The target is a DUF4494 domain-containing protein, or possibly one domain of it.

Target sequence: MDEKFFVAKLTFSLPDENTGKMKKVREEKLVKGYSVTDVEAKVTEKYQNFTQDWRITAVSESKIDEVFQ

Starting nanobody, numbered sequentially along the chain: QVQLVESGGGSVQAGGSLRLSCVASGDIDIIDAMGWFRQAPGKEREGVAALNVRTGSTYYADSVKGRFTVSLDNAKNTVYLQMNSLKPEDTALYYCAASLIAGGDLLNRFRYQYWGQGTQVTVSA

All structures and binding outcomes here are a model's predictions, and none comes from an experiment.

## Trial 1: F110Y

What does F110Y, which adds a hydroxyl to a ring in the binder's CDR3 loop, do for binding? Predicted binding stays about the same. Phe110 lies against the target's Pro15, Asp16 and Glu17, while Tyr110 keeps Pro15 and Glu17 without gaining a hydrogen bond. The starting design remains the baseline.

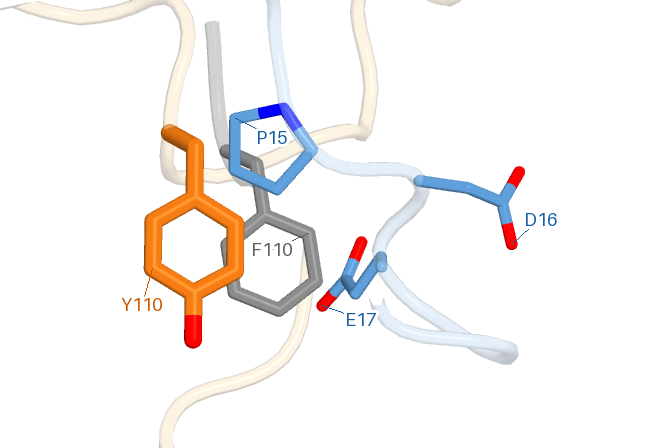
F110Y beside target Pro15, Asp16 and Glu17, with the old side chain gray, the new one orange and target residues blue. Only one of the repeated predictions is pictured each time, with dashes for its possible hydrogen bonds; some don't hold up in repeat predictions, and the text doesn't count them.

## Trial 2: L100F

How does an aromatic ring fare in CDR3 with L100F? The variant is predicted to bind more weakly. Leu100 rests on the target's helix residue Tyr47 and hydrogen-bonds to it through the backbone. With Phe100, the model cannot place the binder reliably, perhaps because a rigid ring fits this spot poorly. Leucine stays.

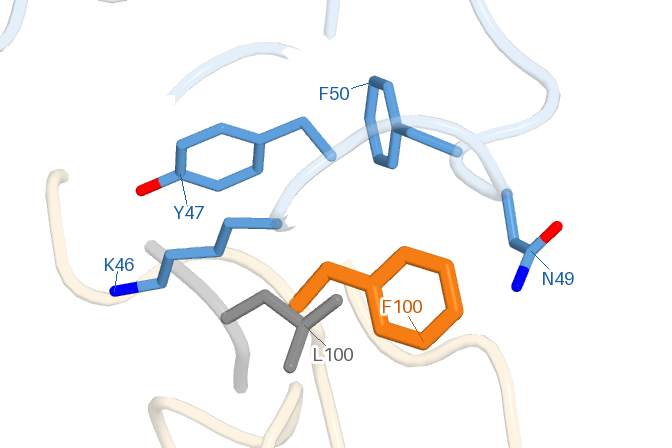
L100F near target Lys46, Tyr47, Asn49 and Phe50.

## Trial 3: I30Y

What happens when I30Y puts a longer side chain in CDR1? The modelled interface improves. Ile30 only grazes the target's Lys46, whereas Tyr30 packs against it and makes a backbone hydrogen bond to it. A flat ring plausibly suits the hydrocarbon stretch of a lysine side chain. I30Y joins the baseline.

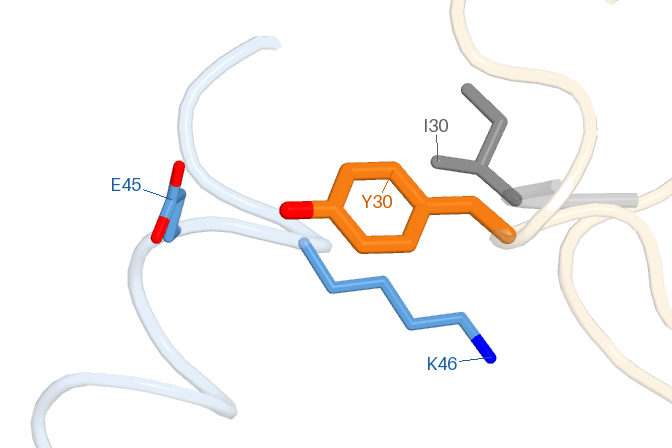
I30Y beside target Glu45 and Lys46.

## Trial 4: I101L

Does moving a side-chain branch in CDR3, with I101L, matter? Yes, the result is expected to be a stronger binder. Ile101 touches the target's Phe12, Leu14, Glu27 and Phe50, and Leu101 keeps only Phe12 and Glu27. The contacts do not explain the gain, though leucine's shape may sit more comfortably in this largely hydrophobic patch. I101L is carried forward.

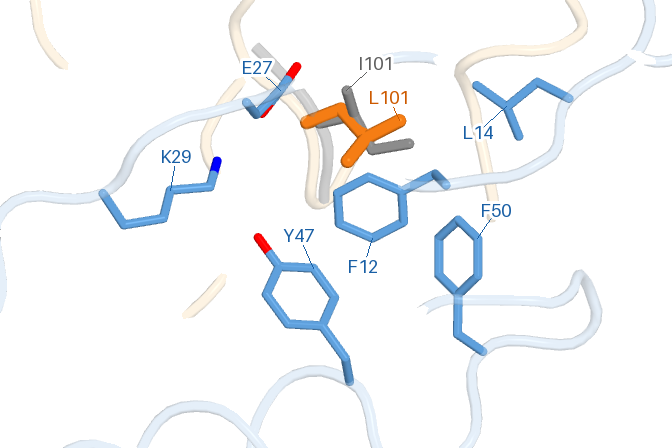
I101L among target Phe12, Leu14, Glu27, Lys29, Tyr47 and Phe50.

## Trial 5: L101A

What if L101A trims the same residue to a methyl group? The design is far less likely to bind, by the model. Leu101 packs against the target's Phe12 and Glu27, but with alanine no dependable binding position emerges. This suggests that the patch needs enough hydrophobic bulk to fill it, and the baseline keeps Leu101.

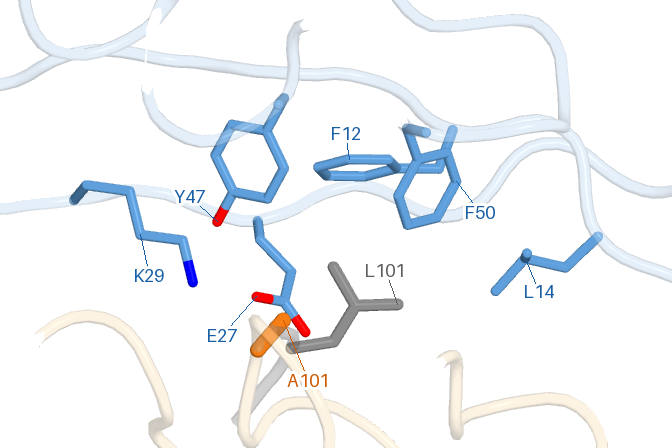
L101A, laid onto the earlier design's pose, near target Phe12, Leu14, Glu27, Lys29, Tyr47 and Phe50.

## Trial 6: L100F/F110M

How does the CDR3 pair L100F/F110M compare with the baseline? It is predicted to bind much more weakly. In the baseline, Leu100 touches the target's Lys46 and Tyr47, and Phe110 covers Pro15 and Glu17. The variant's placement is too uncertain to show new contacts. L100F was unfavorable alone in an earlier design, but methionine's share cannot be separated out. Neither mutation is kept.

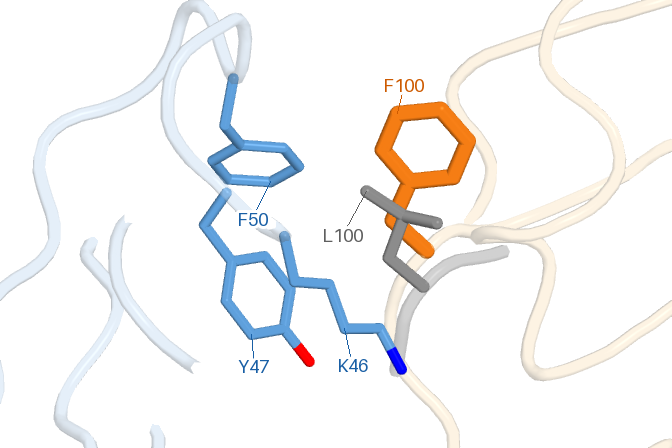
L100F near target Lys46, Tyr47 and Phe50.

## Trial 7: N108H/R111F

What comes of introducing rings into CDR3 through N108H/R111F? The modelled interface deteriorates sharply. Asn108 brushes the target's Pro15 and Glu17, and Arg111 leans on Leu14. After the change, the model finds no convincing arrangement of the two proteins. Either ring might crowd the interface or reshape the loop, and both are dropped.

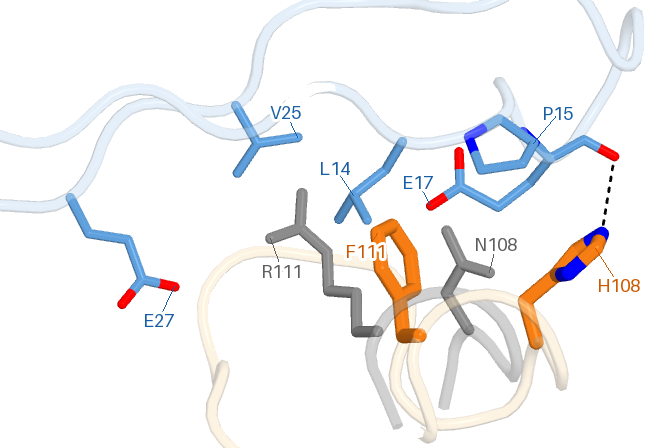
N108H/R111F near target Leu14, Pro15, Glu17, Val25 and Glu27.

## Trial 8: Y30I

What does Y30I, a return to the original CDR1 residue, do with Leu101 in place? It gives what is expected to be a weaker binder. Here Tyr30 hydrogen-bonds to the target's Glu45 and packs on Lys46. Ile30 loses both interactions, retaining only the backbone hydrogen bond to Lys46. That points to the tyrosine side chain itself as useful, and it stays.

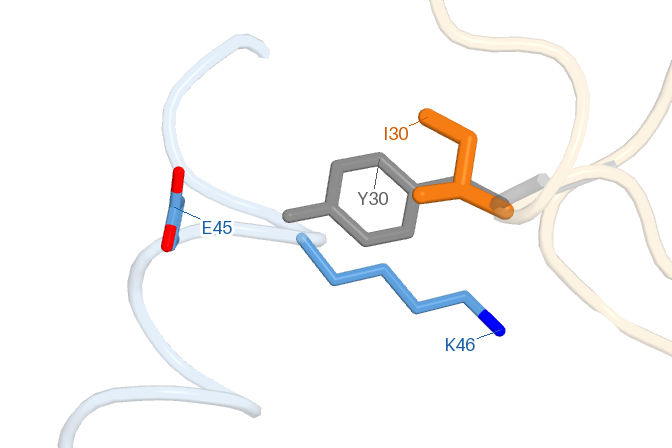
Y30I beside target Glu45 and Lys46.

## Trial 9: R54S/G103S

How do serines in CDR2 and CDR3, from R54S/G103S, affect the design? It is predicted to bind more tightly. Arg54 sits close to the target's Lys46, another positive charge, while Ser54 makes no lasting contact. Ser103 keeps glycine's backbone hydrogen bond to the target's strand residue Glu27 and adds packing and a side-chain hydrogen bond there. The binder's Leu101 also reaches target Leu14.

Reduced repulsion and a better hold on Glu27 could each contribute, but neither mutation is tested alone. Both enter the baseline.

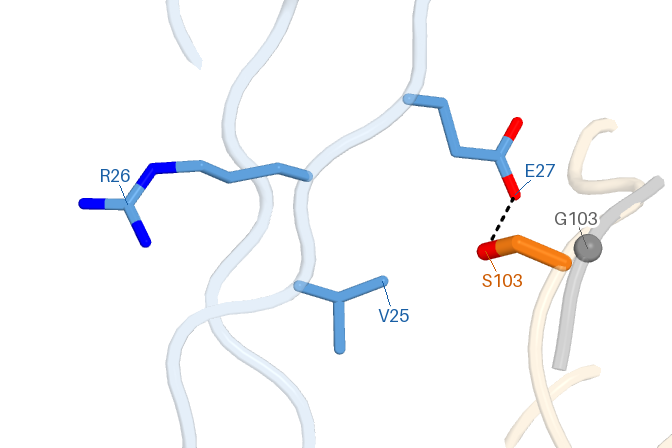
G103S beside target Val25, Arg26 and Glu27.

## Trial 10: F110N

What follows when F110N swaps a CDR3 ring for a small amide? Binding becomes less likely, by the model. Phe110 packs on the target's Pro15 and Glu17. Asn110 stays against Pro15 and hydrogen-bonds to its backbone, but loses Glu17. The new bond apparently does not make up for the ring's broad surface, so Phe110 is retained.

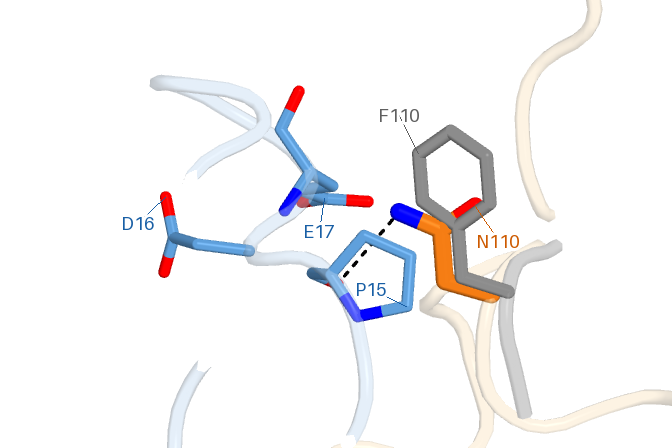
F110N beside target Pro15, Asp16 and Glu17.

## Trial 11: N108K/Q113F

What is the effect of N108K/Q113F, a positive charge and a ring in CDR3? The variant is expected to be a far weaker binder. Lys108 keeps asparagine's contact with the target's Glu17 and adds a hydrogen bond to Asn18. Phe113 touches target Phe50, as glutamine does, and also Leu14. These added contacts neither explain the loss nor show which mutation causes it. The baseline is unchanged.

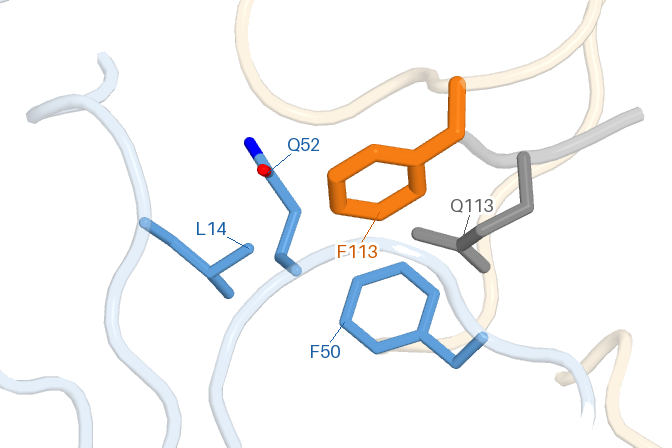
Q113F near target Leu14, Phe50 and Gln52.

## Trial 12: Q113N

Does shortening that CDR3 glutamine by a carbon, with Q113N, make a difference? It does, and the modelled interface deteriorates. Both residues pack against the target's loop residue Phe50, so the contacts give no clear reason. Glutamine's extra reach may position its amide better, and it is kept.

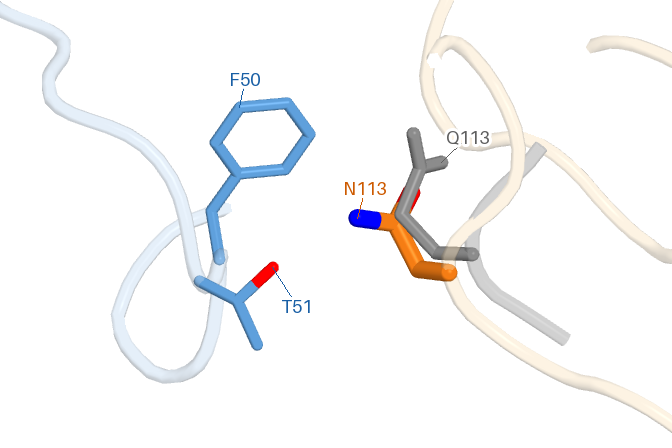
Q113N beside target Phe50 and Thr51.

## Trial 13: Y30S

How does Y30S, which leaves a hydroxyl but no ring in CDR1, perform? The design is predicted to bind more weakly. Ser30 still touches the target's Lys46 but lacks the backbone hydrogen bond that Tyr30 makes to it. Taken with the isoleucine results, this suggests that tyrosine's length and flat surface help seat CDR1 against the helix. Tyr30 remains.

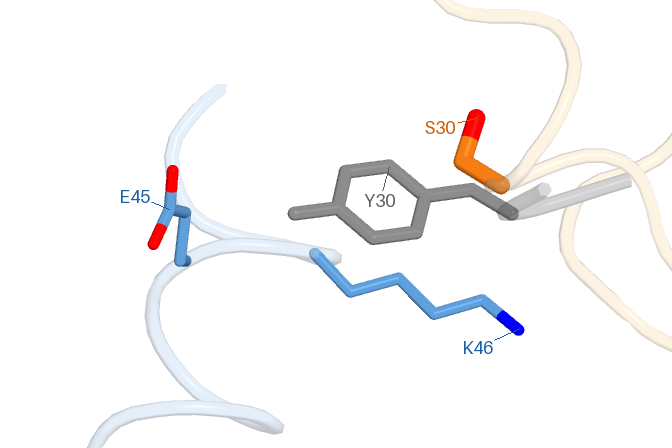
Y30S beside target Glu45 and Lys46.

## Trial 14: I28T/N108P/F110Y

What does I28T/N108P/F110Y do across CDR1 and CDR3? By the model, it makes the nanobody more likely to bind. Binder position 28 has no persistent target contact before or after, and Pro108 gives up asparagine's contact with the target's Glu17. Where Phe110 lies on target Pro15 and Glu17, Tyr110 lies on Leu14, Asp16 and Lys23. The binder's Leu101 gains target Val25 and Phe50, and its Asp105 is no longer close to the like-charged Glu17.

Proline restricts the backbone and may reseat CDR3. F110Y alone was neutral in the starting design, however, and no single mutation can be credited. All three pass into the baseline.

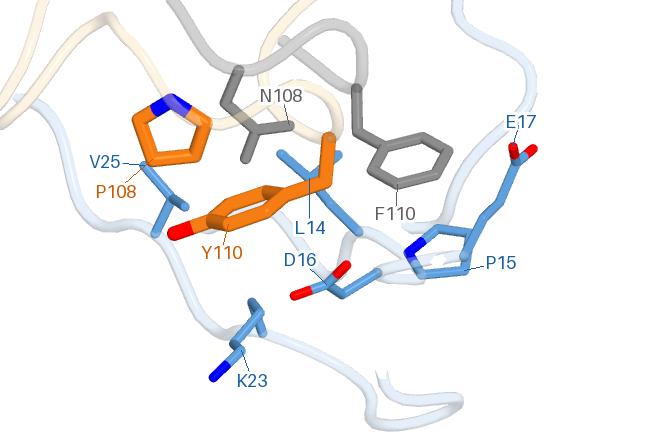
N108P/F110Y near target Leu14, Pro15, Asp16, Glu17, Lys23 and Val25.

## Trial 15: L100Q

How does a polar residue fare in CDR3 with L100Q? Predicted binding is essentially unchanged. Gln100 preserves leucine's packing and backbone hydrogen bond with the target's Tyr47, and adds contact with Phe50 and a hydrogen bond to the backbone of Lys46. Meanwhile, the binder's Tyr30 trades its backbone bond to Lys46 for packing and a hydrogen bond with Glu45. The gains and losses may offset each other, and the baseline keeps leucine.

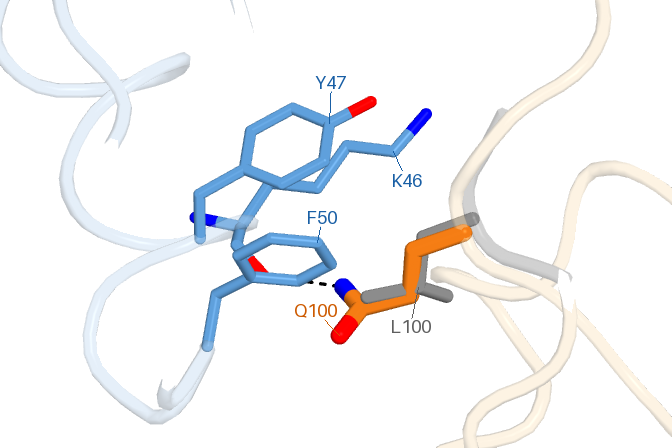
L100Q beside target Lys46, Tyr47 and Phe50.

## Trial 16: Q113L

What happens when Q113L makes this CDR3 position hydrophobic? The variant is predicted to bind far more weakly. Like glutamine, Leu113 packs on the target's Phe50. Elsewhere, binder Arg111 loses target Val25, while Tyr30 gains a hydrogen bond to Glu45 and Tyr110 gains Pro15. These shifts do not readily account for so large a drop. Since asparagine also falls short, both glutamine's length and its polarity may matter, and it stays.

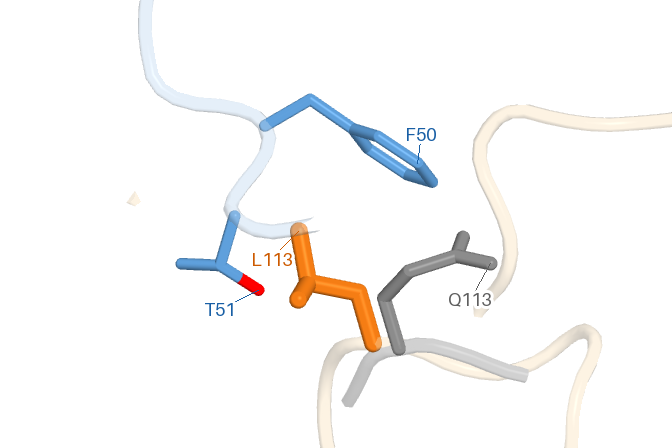
Q113L beside target Phe50 and Thr51.

## Trial 17: S103D/Y110E

How does CDR3 respond to the acidic pair S103D/Y110E? The modelled interface deteriorates severely. Ser103 hydrogen-bonds to the target's Glu27 and Tyr110 rests on Leu14, Asp16 and Lys23, but the variant has no trustworthy bound position. The new negative charges could be repelled by Glu27 and Asp16, and the ring's packing surface is gone too. Their separate effects are unknown, and neither is adopted.

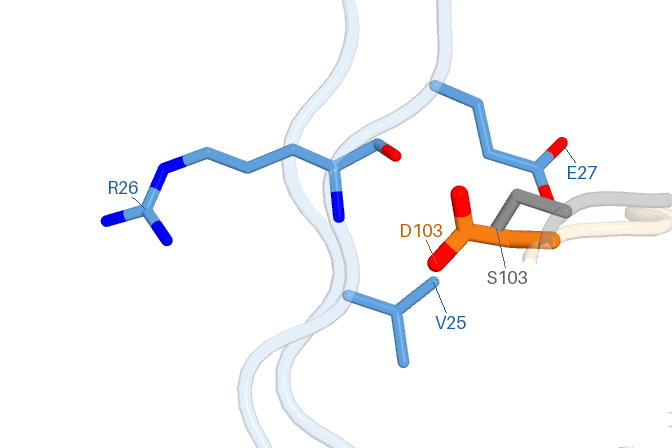
S103D, laid onto the earlier design's pose, near target Val25, Arg26 and Glu27.

## What does this target want from a binder?

The best design overall comes from trial 14 and carries I28T/I30Y/R54S/I101L/G103S/N108P/F110Y. It is expected to be a much stronger binder than the start, although the model is only moderately confident in its interface.

Final sequence: QVQLVESGGGSVQAGGSLRLSCVASGDTDYIDAMGWFRQAPGKEREGVAALNVSTGSTYYADSVKGRFTVSLDNAKNTVYLQMNSLKPEDTALYYCAASLLASGDLLPRYRYQYWGQGTQVTVSA

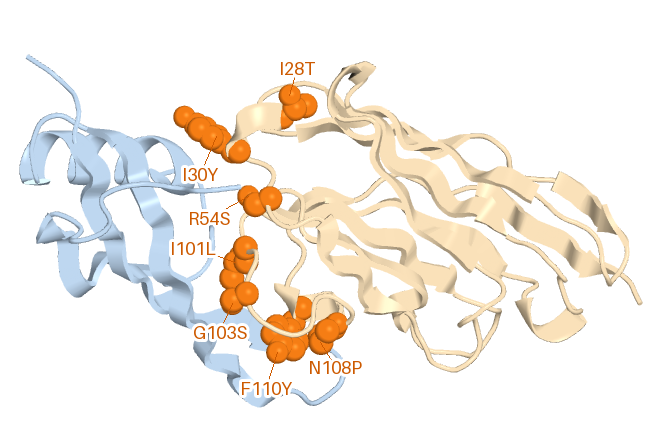
The final complex, with the target pale blue, the binder pale orange and side chains that differ from the start as orange spheres.

The predictions favor an interface carried mainly by CDR3. Leucine at binder position 101 fills the patch around target Phe12, Val25, Glu27 and Phe50, while Ala102 and Ser103 hydrogen-bond to Glu27. Position 100 accepts a flexible leucine or glutamine against Tyr47, position 110 suits an aromatic ring, and position 113 prefers glutamine against Phe50. In CDR1, tyrosine is favored at position 30, against the target's Lys46.

Salt bridges join binder Asp32 to target Lys29 and Lys46, and binder Arg109 to Glu17, though neither binder residue is varied. Thr28, Ser54, Ser103 and Pro108 are supported only as parts of combinations.

The predictions argue against phenylalanine at binder position 100, alanine at 101, isoleucine or serine at 30, asparagine at 110, and asparagine or leucine at 113. They also disfavor the pairs N108H/R111F, N108K/Q113F and S103D/Y110E. Additional contacts alone are a poor guide to predicted binding on this target.